The target was the nickel-responsive transcriptional regulator NikR from Ferrimonas.

Target sequence: MTTERITVSLDSALLADFDLMAEQGSYRNRSELFRDMVRERRADNLIQAQPEMACMANLSYVFDTRKRTLMTRLMENLHQHHQIVRATQVVCLDDHFRMESVVLTGAAEALQEFANLQLSESGVMNGCLHLVPMMGGFSDS

Starting nanobody (VHH) sequence: QLQLVESGGGLVQAGGSMRLSCAASRNISYLAMGWHRQAPGKQRELVAKIVSDRTDYADSVKGRFTISRDNTKNTVYLQMNSLKVEDTAVYYCAALHSNGSWQNWGQGTQVTVSS

Here is the predicted structure of the unmutated complex.
């Protein structure tokens, strides 16, 4: 991997906010946070520009197992979208909360739509969708 | 950035009907969109959401409110029927961000239901 260095100027108040975000998000340094912000913006741009772009994705979220019907609804949504769902993993966090990680493939817009279906459920929190365009040898841009 | 503008609020008699509109600045077809409301002294609450072709409602408005959208106009609607005094609130439109939080809040539109 080749890395490049850049220098940016921020006013003191904005820089303080940036550093607080890095501390609260457990980033090791400013570069780590900056990279994540760029990645998030790039994902948003992809959906707007190329909604049909083939992607892989990881969708993760935490859910409250005490919500009576929540687990059933999340599982039903996964089943109904089996065409894009490739794998799932569930991790117990404690007595009440679990994290689910879902590997997806499909069109960028469809993957975001599915992610929004899961993340909009009451009792789901700490969501993250990481879209990765599939490098299928595109010859144009 | 996605911008949302609510309209359609006003004064209405109890038992009446009103339709709110949320105009979006760009394509929202793949987003989860929600109508929220905040009554004086209360916390903002989700009253209706739409994602893909699925809708969901708070218990307090089921059967009276209908959320819909027109993707060709980038607009989300809230049809409110059989309005009650307790429906009085500022109504907000928002979109669900990929991190799971409601964002891109509009300015809100006041709905006042008089007895």
């Amino acid at each position: 991997m080749t890395t490049e260095r850049i220098t940016v100027s921020l006013d003191s108040a904005l820089l303080a906010d940036f550093d607080l975000m890095a501390e609260q998000g457990s980033y090791r340094n400013r570069s780590e946070l900056f990279r994540d912000m760029v990645r998030e913006r790039r994902a948003d741009n992809l959906i707007q520009a190329q909604p049909e772009m083939a992607c892989m994705a990881n969708l993760s979220y935490v859910f409250d197992t005490r919500k009576r019907t929540l687990m059933t609804r999340l599982m039903e949504n996964l089943h109904q979208h089996h065409q894009i769902v490739r794998a799932t993993q569930v991790v117990c966090l404690d007595d009440h909360f679990r994290m689910e990680s879902v590997v997806l493939t499909g069109a960028a817009e469809a993957l975001q739509e599915f992610a929004n279906l899961q993340l909009s459920e009451s009792g789901v929190m700490n969501g993250c969708l990481h879209l990765v365009p599939m490098m299928g040898g595109f010859s144009d841009s | 950035q996605l911008q949302l503008v609510e309209s359609g609020g006003g004064l209405v008699q109890a038992g009446g009907s009103m339709r709110l509109s949320c105009a979006a600045s760009r394509n929202i077809s793949y987003l989860a969109m929600g109508w929220h409301r905040q009554a004086p002294g209360k916390q903002r609450e989700l009253v209706a959401k739409i994602v893909s072709d699925r809708t969901d409602y708070a218990d307090s408005v089921k059967g009276r409110f209908t959320i819909s959208r027109d993707n060709t106009k980038n607009t989300v609607y809230l049809q409110m029927n059989s309005l009650k005094v307790e429906d009085t609130a500022v109504y907000y439109c928002a979109a669900l961000h990929s991190n799971g939080s409601w964002q891109n809040w509009g300015q809100g539109t006041q709905v006042t239901v008089s007895s």

All structures and outcomes described here were computed by a predictive model, and none was measured in an experiment.

## Variant 1: L31Q

For L31Q in CDR1, the model expected binding to fall relative to the starting design, which remained the current lead. Binder L31 had only grazed target N116, yet the glutamine variant could not be placed confidently on NikR. So marginal a contact did not explain the loss, although the leucine may have helped support its own loop.

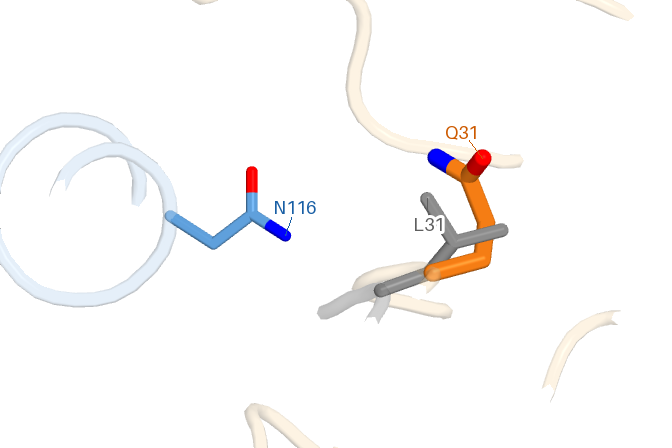
L31Q is shown near target N116, with the old side chain in gray, the new one in orange and the target residue in blue. The close-ups each come from a single predicted structure, whose polar contacts are dashed; only those that persist from model to model count as bonds in the text.

## Variant 2: S52D

S52D in CDR2 appeared strongly detrimental to predicted binding and was not kept. Binder S52 had rested against target E113 and hydrogen-bonded to it, whereas aspartate gave no reliable model of the complex. Repulsion between two neighboring carboxylates was a likely cause.

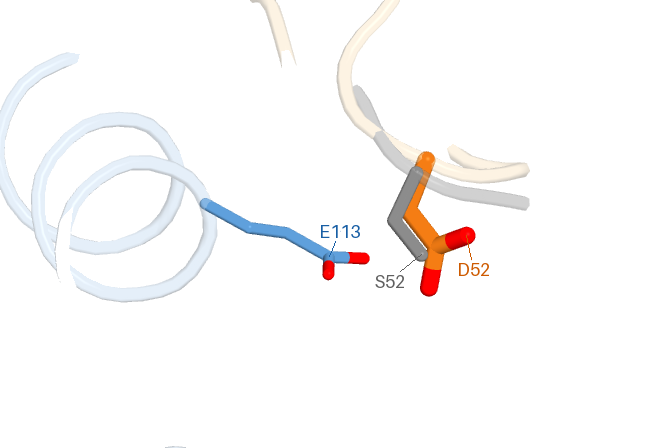
S52D is shown with target E113.

## Variant 3: R26N

Once R26N was made in CDR1, the modelled interaction with the target was undermined, so arginine was retained. Binder R26 had lain against target Q48, and with asparagine the binding orientation became uncertain. The shorter, neutral side chain may have lacked the reach or charge suited to this target helix.

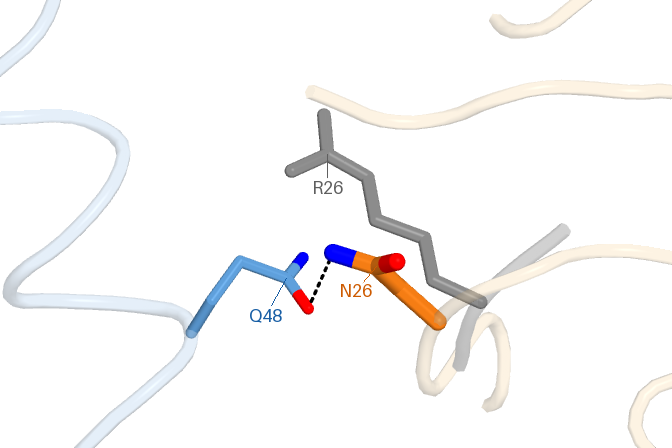
R26N is shown with target Q48.

## Variant 4: S98F

For S98F in CDR3, the model expected weaker binding, and the change was dropped. Binder S98 had made only glancing contact with target E40, Q112, L119, G127, C128 and L129. Phenylalanine settled against target L129, but its bulky nonpolar ring may have been a poor match for the partly polar surroundings.

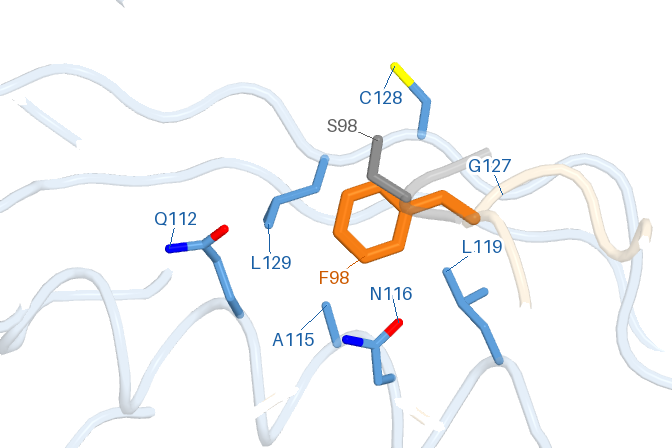
S98F is shown among target residues including Q112, L119, C128 and L129.

## Variant 5: Y30N

Y30N in CDR1 appeared highly damaging to predicted binding and was rejected. Binder Y30 had packed against target I47, E109, Q112 and E113, hydrogen-bonded to target Q48 and made a backbone hydrogen bond to target N116. Asparagine yielded no dependable complex, probably because a small amide could not cover the surface spanned by the ring.

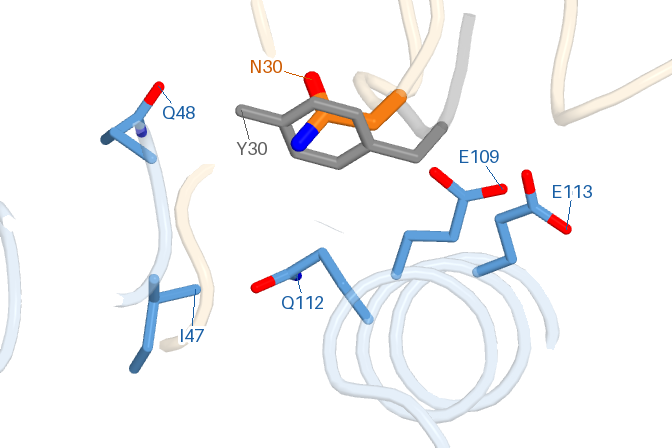
Y30N is shown with target I47, Q48, E109, Q112 and E113.

## Variant 6: R26T+R54K

Once R26T+R54K was introduced, the predicted interaction was severely undermined, and neither change was kept. Binder R26 in CDR1 had contacted target Q48, while binder R54 in CDR2 had hydrogen-bonded to target N77 and Q80 and leaned on target L117. The variant had no well-defined placement. Threonine lacks arginine's reach, and lysine lacks its branched set of hydrogen-bond donors, but the loss could not be assigned to either change alone.

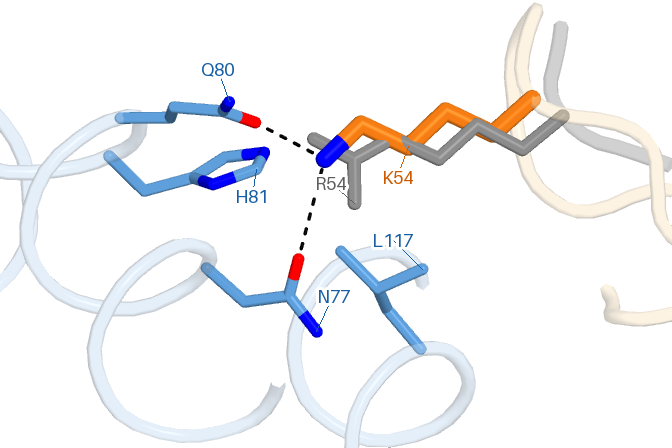
R54K is shown with target N77, Q80, H81 and L117.

## Variant 7: L31V

For L31V in CDR1, the model expected binding to fall sharply, and leucine stayed. Despite the faint contact between binder L31 and target N116, valine left the complex unresolved. Together with L31Q, this suggested that the loop depended on leucine's shape and that hydrophobicity alone was insufficient.

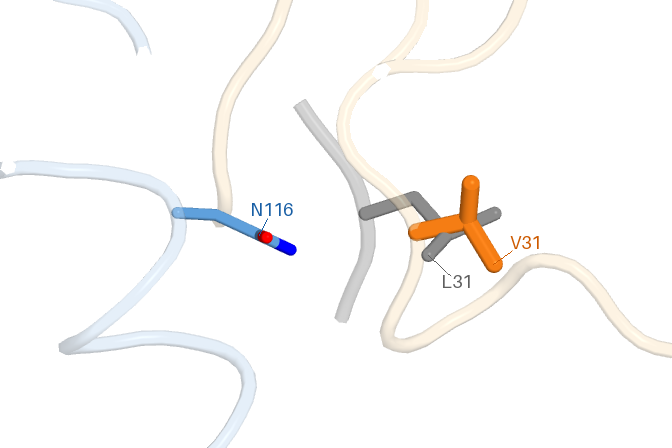
L31V is shown with target N116.

## Variant 8: S52A

S52A in CDR2 appeared inconsequential for predicted binding, and the current lead kept its serine. Alanine still sat against target E113 but could not hydrogen-bond to it. That bond therefore seemed dispensable, pointing to added charge or bulk as the problem with S52D.

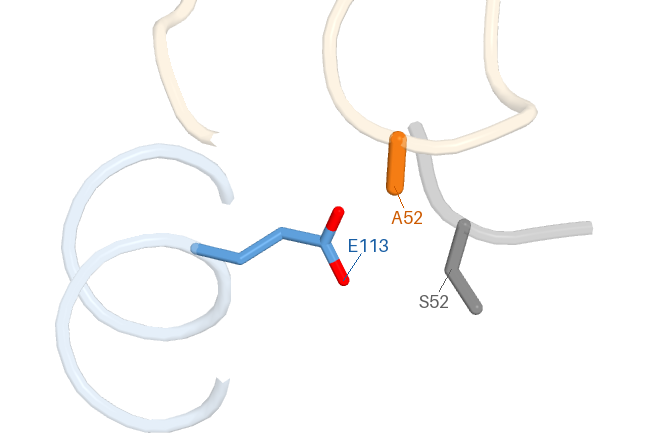
S52A is shown with target E113.

## Variant 9: Y30T

With Y30T in CDR1, the modelled interaction was greatly weakened, and the change was discarded. Tyrosine had bridged the target helices bearing I47 and Q48 on one side and E109, Q112 and E113 on the other. The threonine variant could not be positioned reliably, again suggesting that a small polar residue was no substitute for the ring.

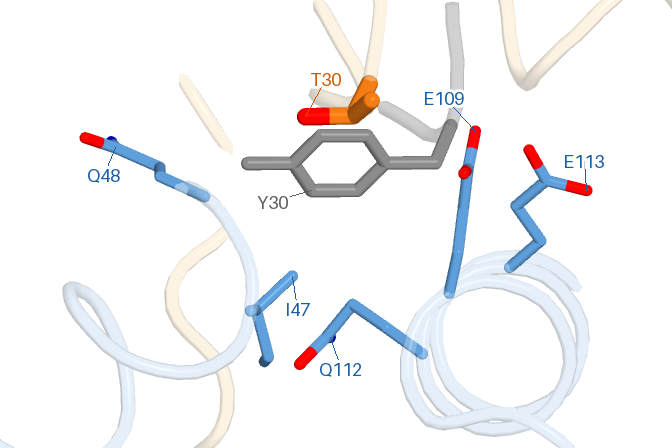
Y30T is shown with target I47, Q48, E109, Q112 and E113.

## Variant 10: S98N

For S98N in CDR3, the model expected binding to rise, and this variant became the current lead. Where serine had only brushed the surface, binder N98 hydrogen-bonded to target Q112, packed against target L129 and formed a backbone-to-backbone hydrogen bond with target C128. Binder N99 gained a similar backbone bond with target N126, while binder N27 lost its hydrogen bond to target E109. The amide plausibly reached a polar partner that serine could not, without phenylalanine's bulk.

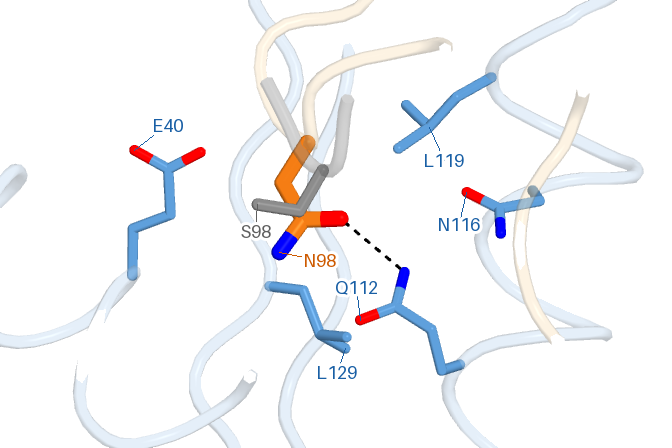
S98N is shown with target E40, Q112, N116, L119 and L129.

## Variant 11: A32K

A32K in CDR1 appeared very detrimental to predicted binding and was not carried forward. The methyl group of binder A32 had fitted against target N116, whereas lysine produced no trustworthy bound arrangement. There was probably too little room for a long, charged side chain.

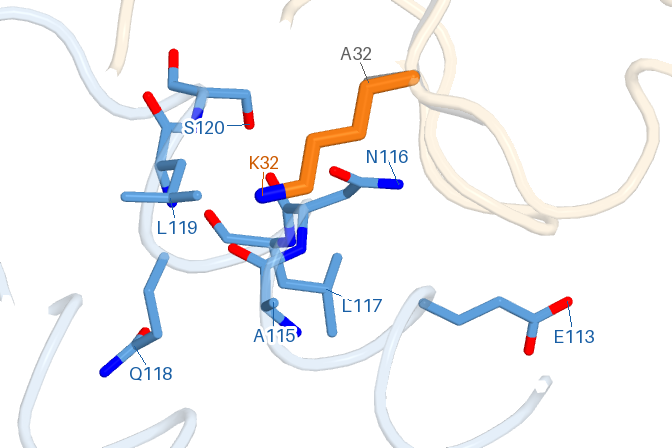
A32K is shown laid onto the earlier design's pose, with target residues including E113, N116, L117 and S120.

## Variant 12: Y30H

Once Y30H was made in CDR1, the predicted interaction was about as strong as in the current lead, which was retained. In that lead, binder Y30 hydrogen-bonded to target D44 and Q48 and packed against target I47, Q48, E109 and Q112. Histidine kept the bond to target D44 and the backbone bond to target N116, and packed against target D44, I47 and Q48.

Elsewhere, binder N27 gained contact with target Q48, and binder R26 approached the like-charged target R41. Binder S29 lost its hydrogen bond to target E109, and binder H97 its packing with target E40. The even result suggested that a smaller aromatic ring could serve where asparagine and threonine had not.

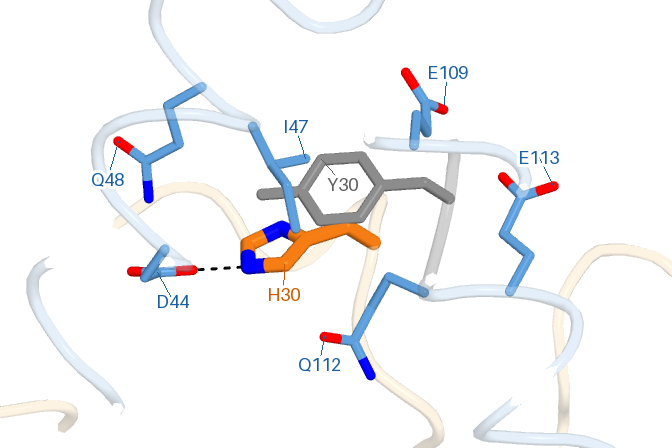
Y30H is shown with target D44, I47, Q48, E109, Q112 and E113.

## Variant 13: R26S

For R26S in CDR1, the model expected binding to decline, so arginine was kept. In the current lead, binder R26 formed a salt bridge with target D44, whereas serine merely skimmed target Q48. Hydrogen bonds from binder Y30 to target D44 and from binder K49 to target S120 also disappeared. As with R26N, the position seemed to prefer a long, positive side chain.

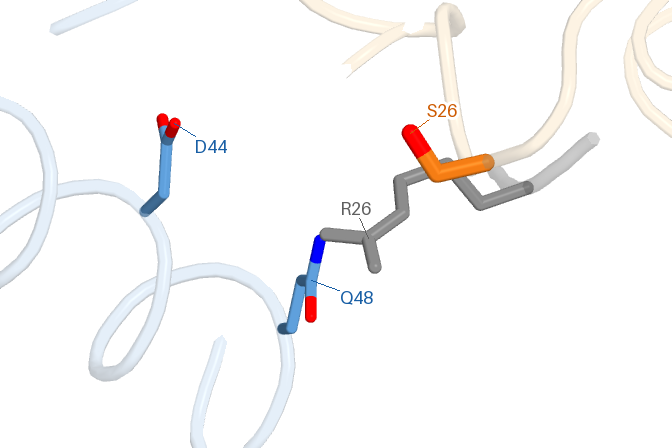
R26S is shown with target D44 and Q48.

## Variant 14: Y30F+L96F

Y30F+L96F, in CDR1 and CDR3 respectively, appeared beneficial to predicted binding and joined S98N in the current lead. Lacking the hydroxyl, binder F30 lost the hydrogen bonds to target D44 and Q48, but packed against target I47, E109, Q112 and E113 and kept the backbone bond to target N116. Binder F96, like leucine, lay against target L119 and S120.

Binder N27 regained its bond to target E109, and binder N98 shifted its packing from target L129 to L119. The backbone bonds of binder N98 and N99 to target C128 and N126 were lost. This variant alone did not reveal which change was responsible for the gain.

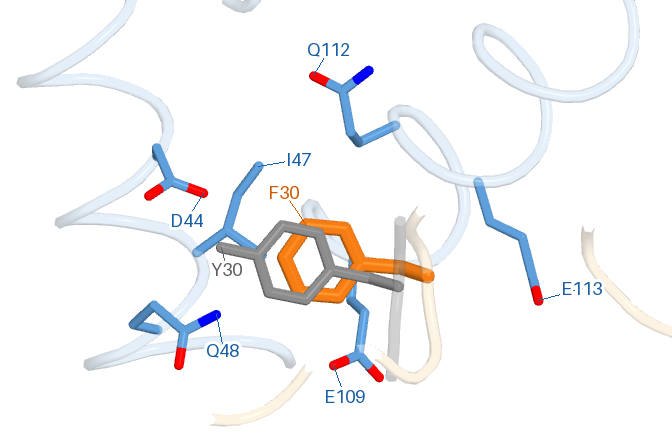
Y30F is shown with target D44, I47, Q48, E109, Q112 and E113.

## Variant 15: H97L

After H97L was made in CDR3, the modelled interaction was badly undermined, and histidine was retained. Binder H97 had hydrogen-bonded to target E40 in the starting design but scarcely reached it in the current lead. With leucine, the model found no convincing placement. The light contact did not account for so large a loss, although a nonpolar residue may have been ill suited beside the glutamate.

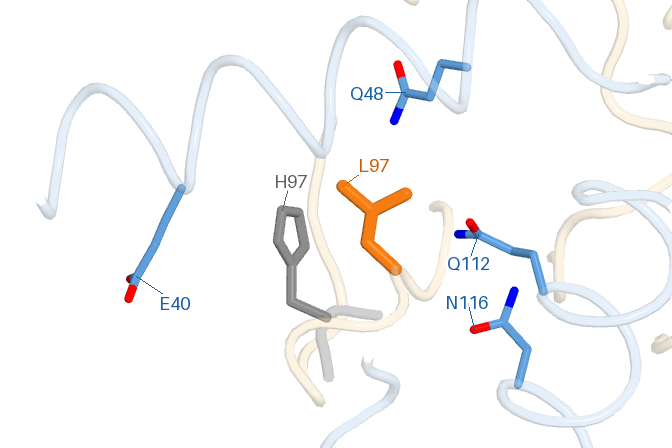
H97L is shown with target E40, Q48, Q112 and N116.

## Variant 16: K49T

For K49T in CDR2, the model expected a steep fall in binding, and the current lead was unchanged. Binder K49 had lain against target S120 and hydrogen-bonded to both its backbone and its side chain. Threonine, which left the binding mode uncertain, was presumably too short to replace these contacts.

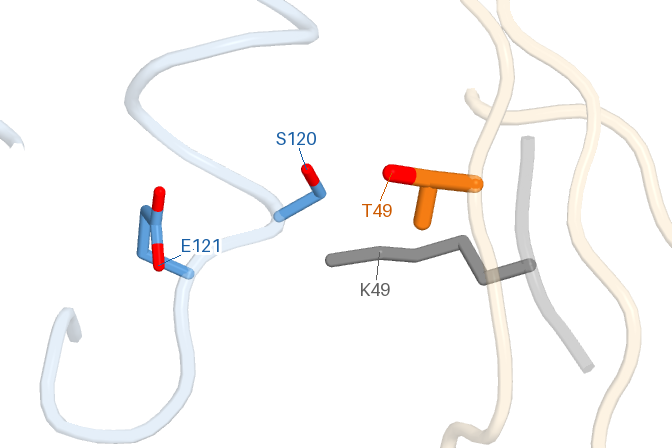
K49T is shown with target S120 and E121.

## Variant 17: F30Y

F30Y in CDR1 appeared favorable for predicted binding and was adopted. Restoring the hydroxyl recovered the hydrogen bonds to target D44 and Q48, the likely source of the gain, while the ring packing and the backbone bond to target N116 persisted. The result differed from variant 10 only by L96F and ranked above it, isolating that change as beneficial. The larger ring at binder position 96 may have covered target L119 and S120 more fully.

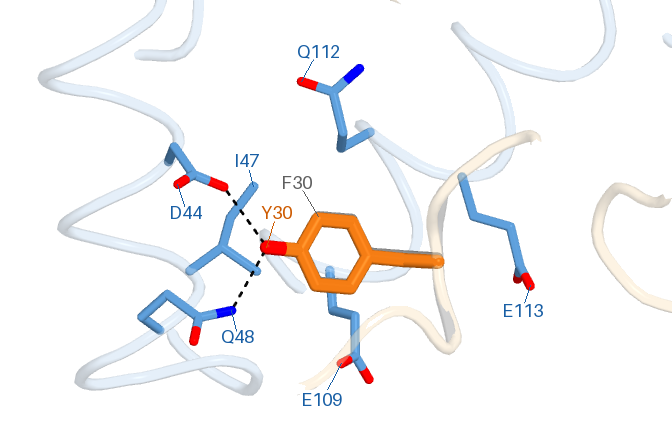
F30Y is shown with target D44, I47, Q48, E109, Q112 and E113.

## Final design and target preferences

Variant 17, carrying L96F+S98N relative to the start, was the best design overall and was predicted to bind far better than the starting nanobody.

Final sequence: QLQLVESGGGLVQAGGSMRLSCAASRNISYLAMGWHRQAPGKQRELVAKIVSDRTDYADSVKGRFTISRDNTKNTVYLQMNSLKVEDTAVYYCAAFHNNGSWQNWGQGTQVTVSS

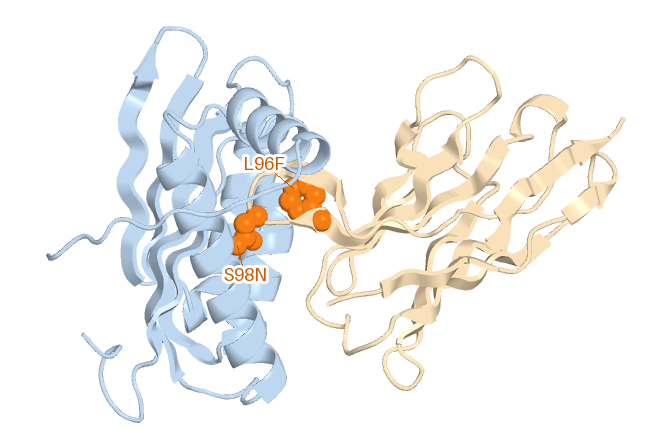
The final complex is shown with the target in pale blue, the binder in pale orange and the side chains that differ from the start as orange spheres.

On this largely helical face of NikR, the predictions favored aromatic packing combined with well-placed hydrogen bonds. Binder position 30 called for a ring spanning target I47 and the helix bearing E109 to E113, preferably with a polar group for target D44, as tyrosine or histidine supplied. Arginine was preferred at binder position 26, where it paired with the same aspartate. In CDR3, the model favored F96 against target L119 and S120, H97 beside target E40, and N98 bonded to target Q112.

In CDR2, the predictions favored K49 reaching target S120 and a small neutral residue at position 52 beside target E113. Binder N27, V51 and R54 also contributed contacts, respectively to target E109, to N116 and L117, and to N77, Q80 and L117, but none was varied alone.

The predictions argued against small nonaromatic residues at binder position 30, shorter neutral ones at 26 or 49, aspartate at 52, lysine at 32, leucine at 97 and phenylalanine at 98. They also favored leaving binder L31 intact, even though it made little contact with the target.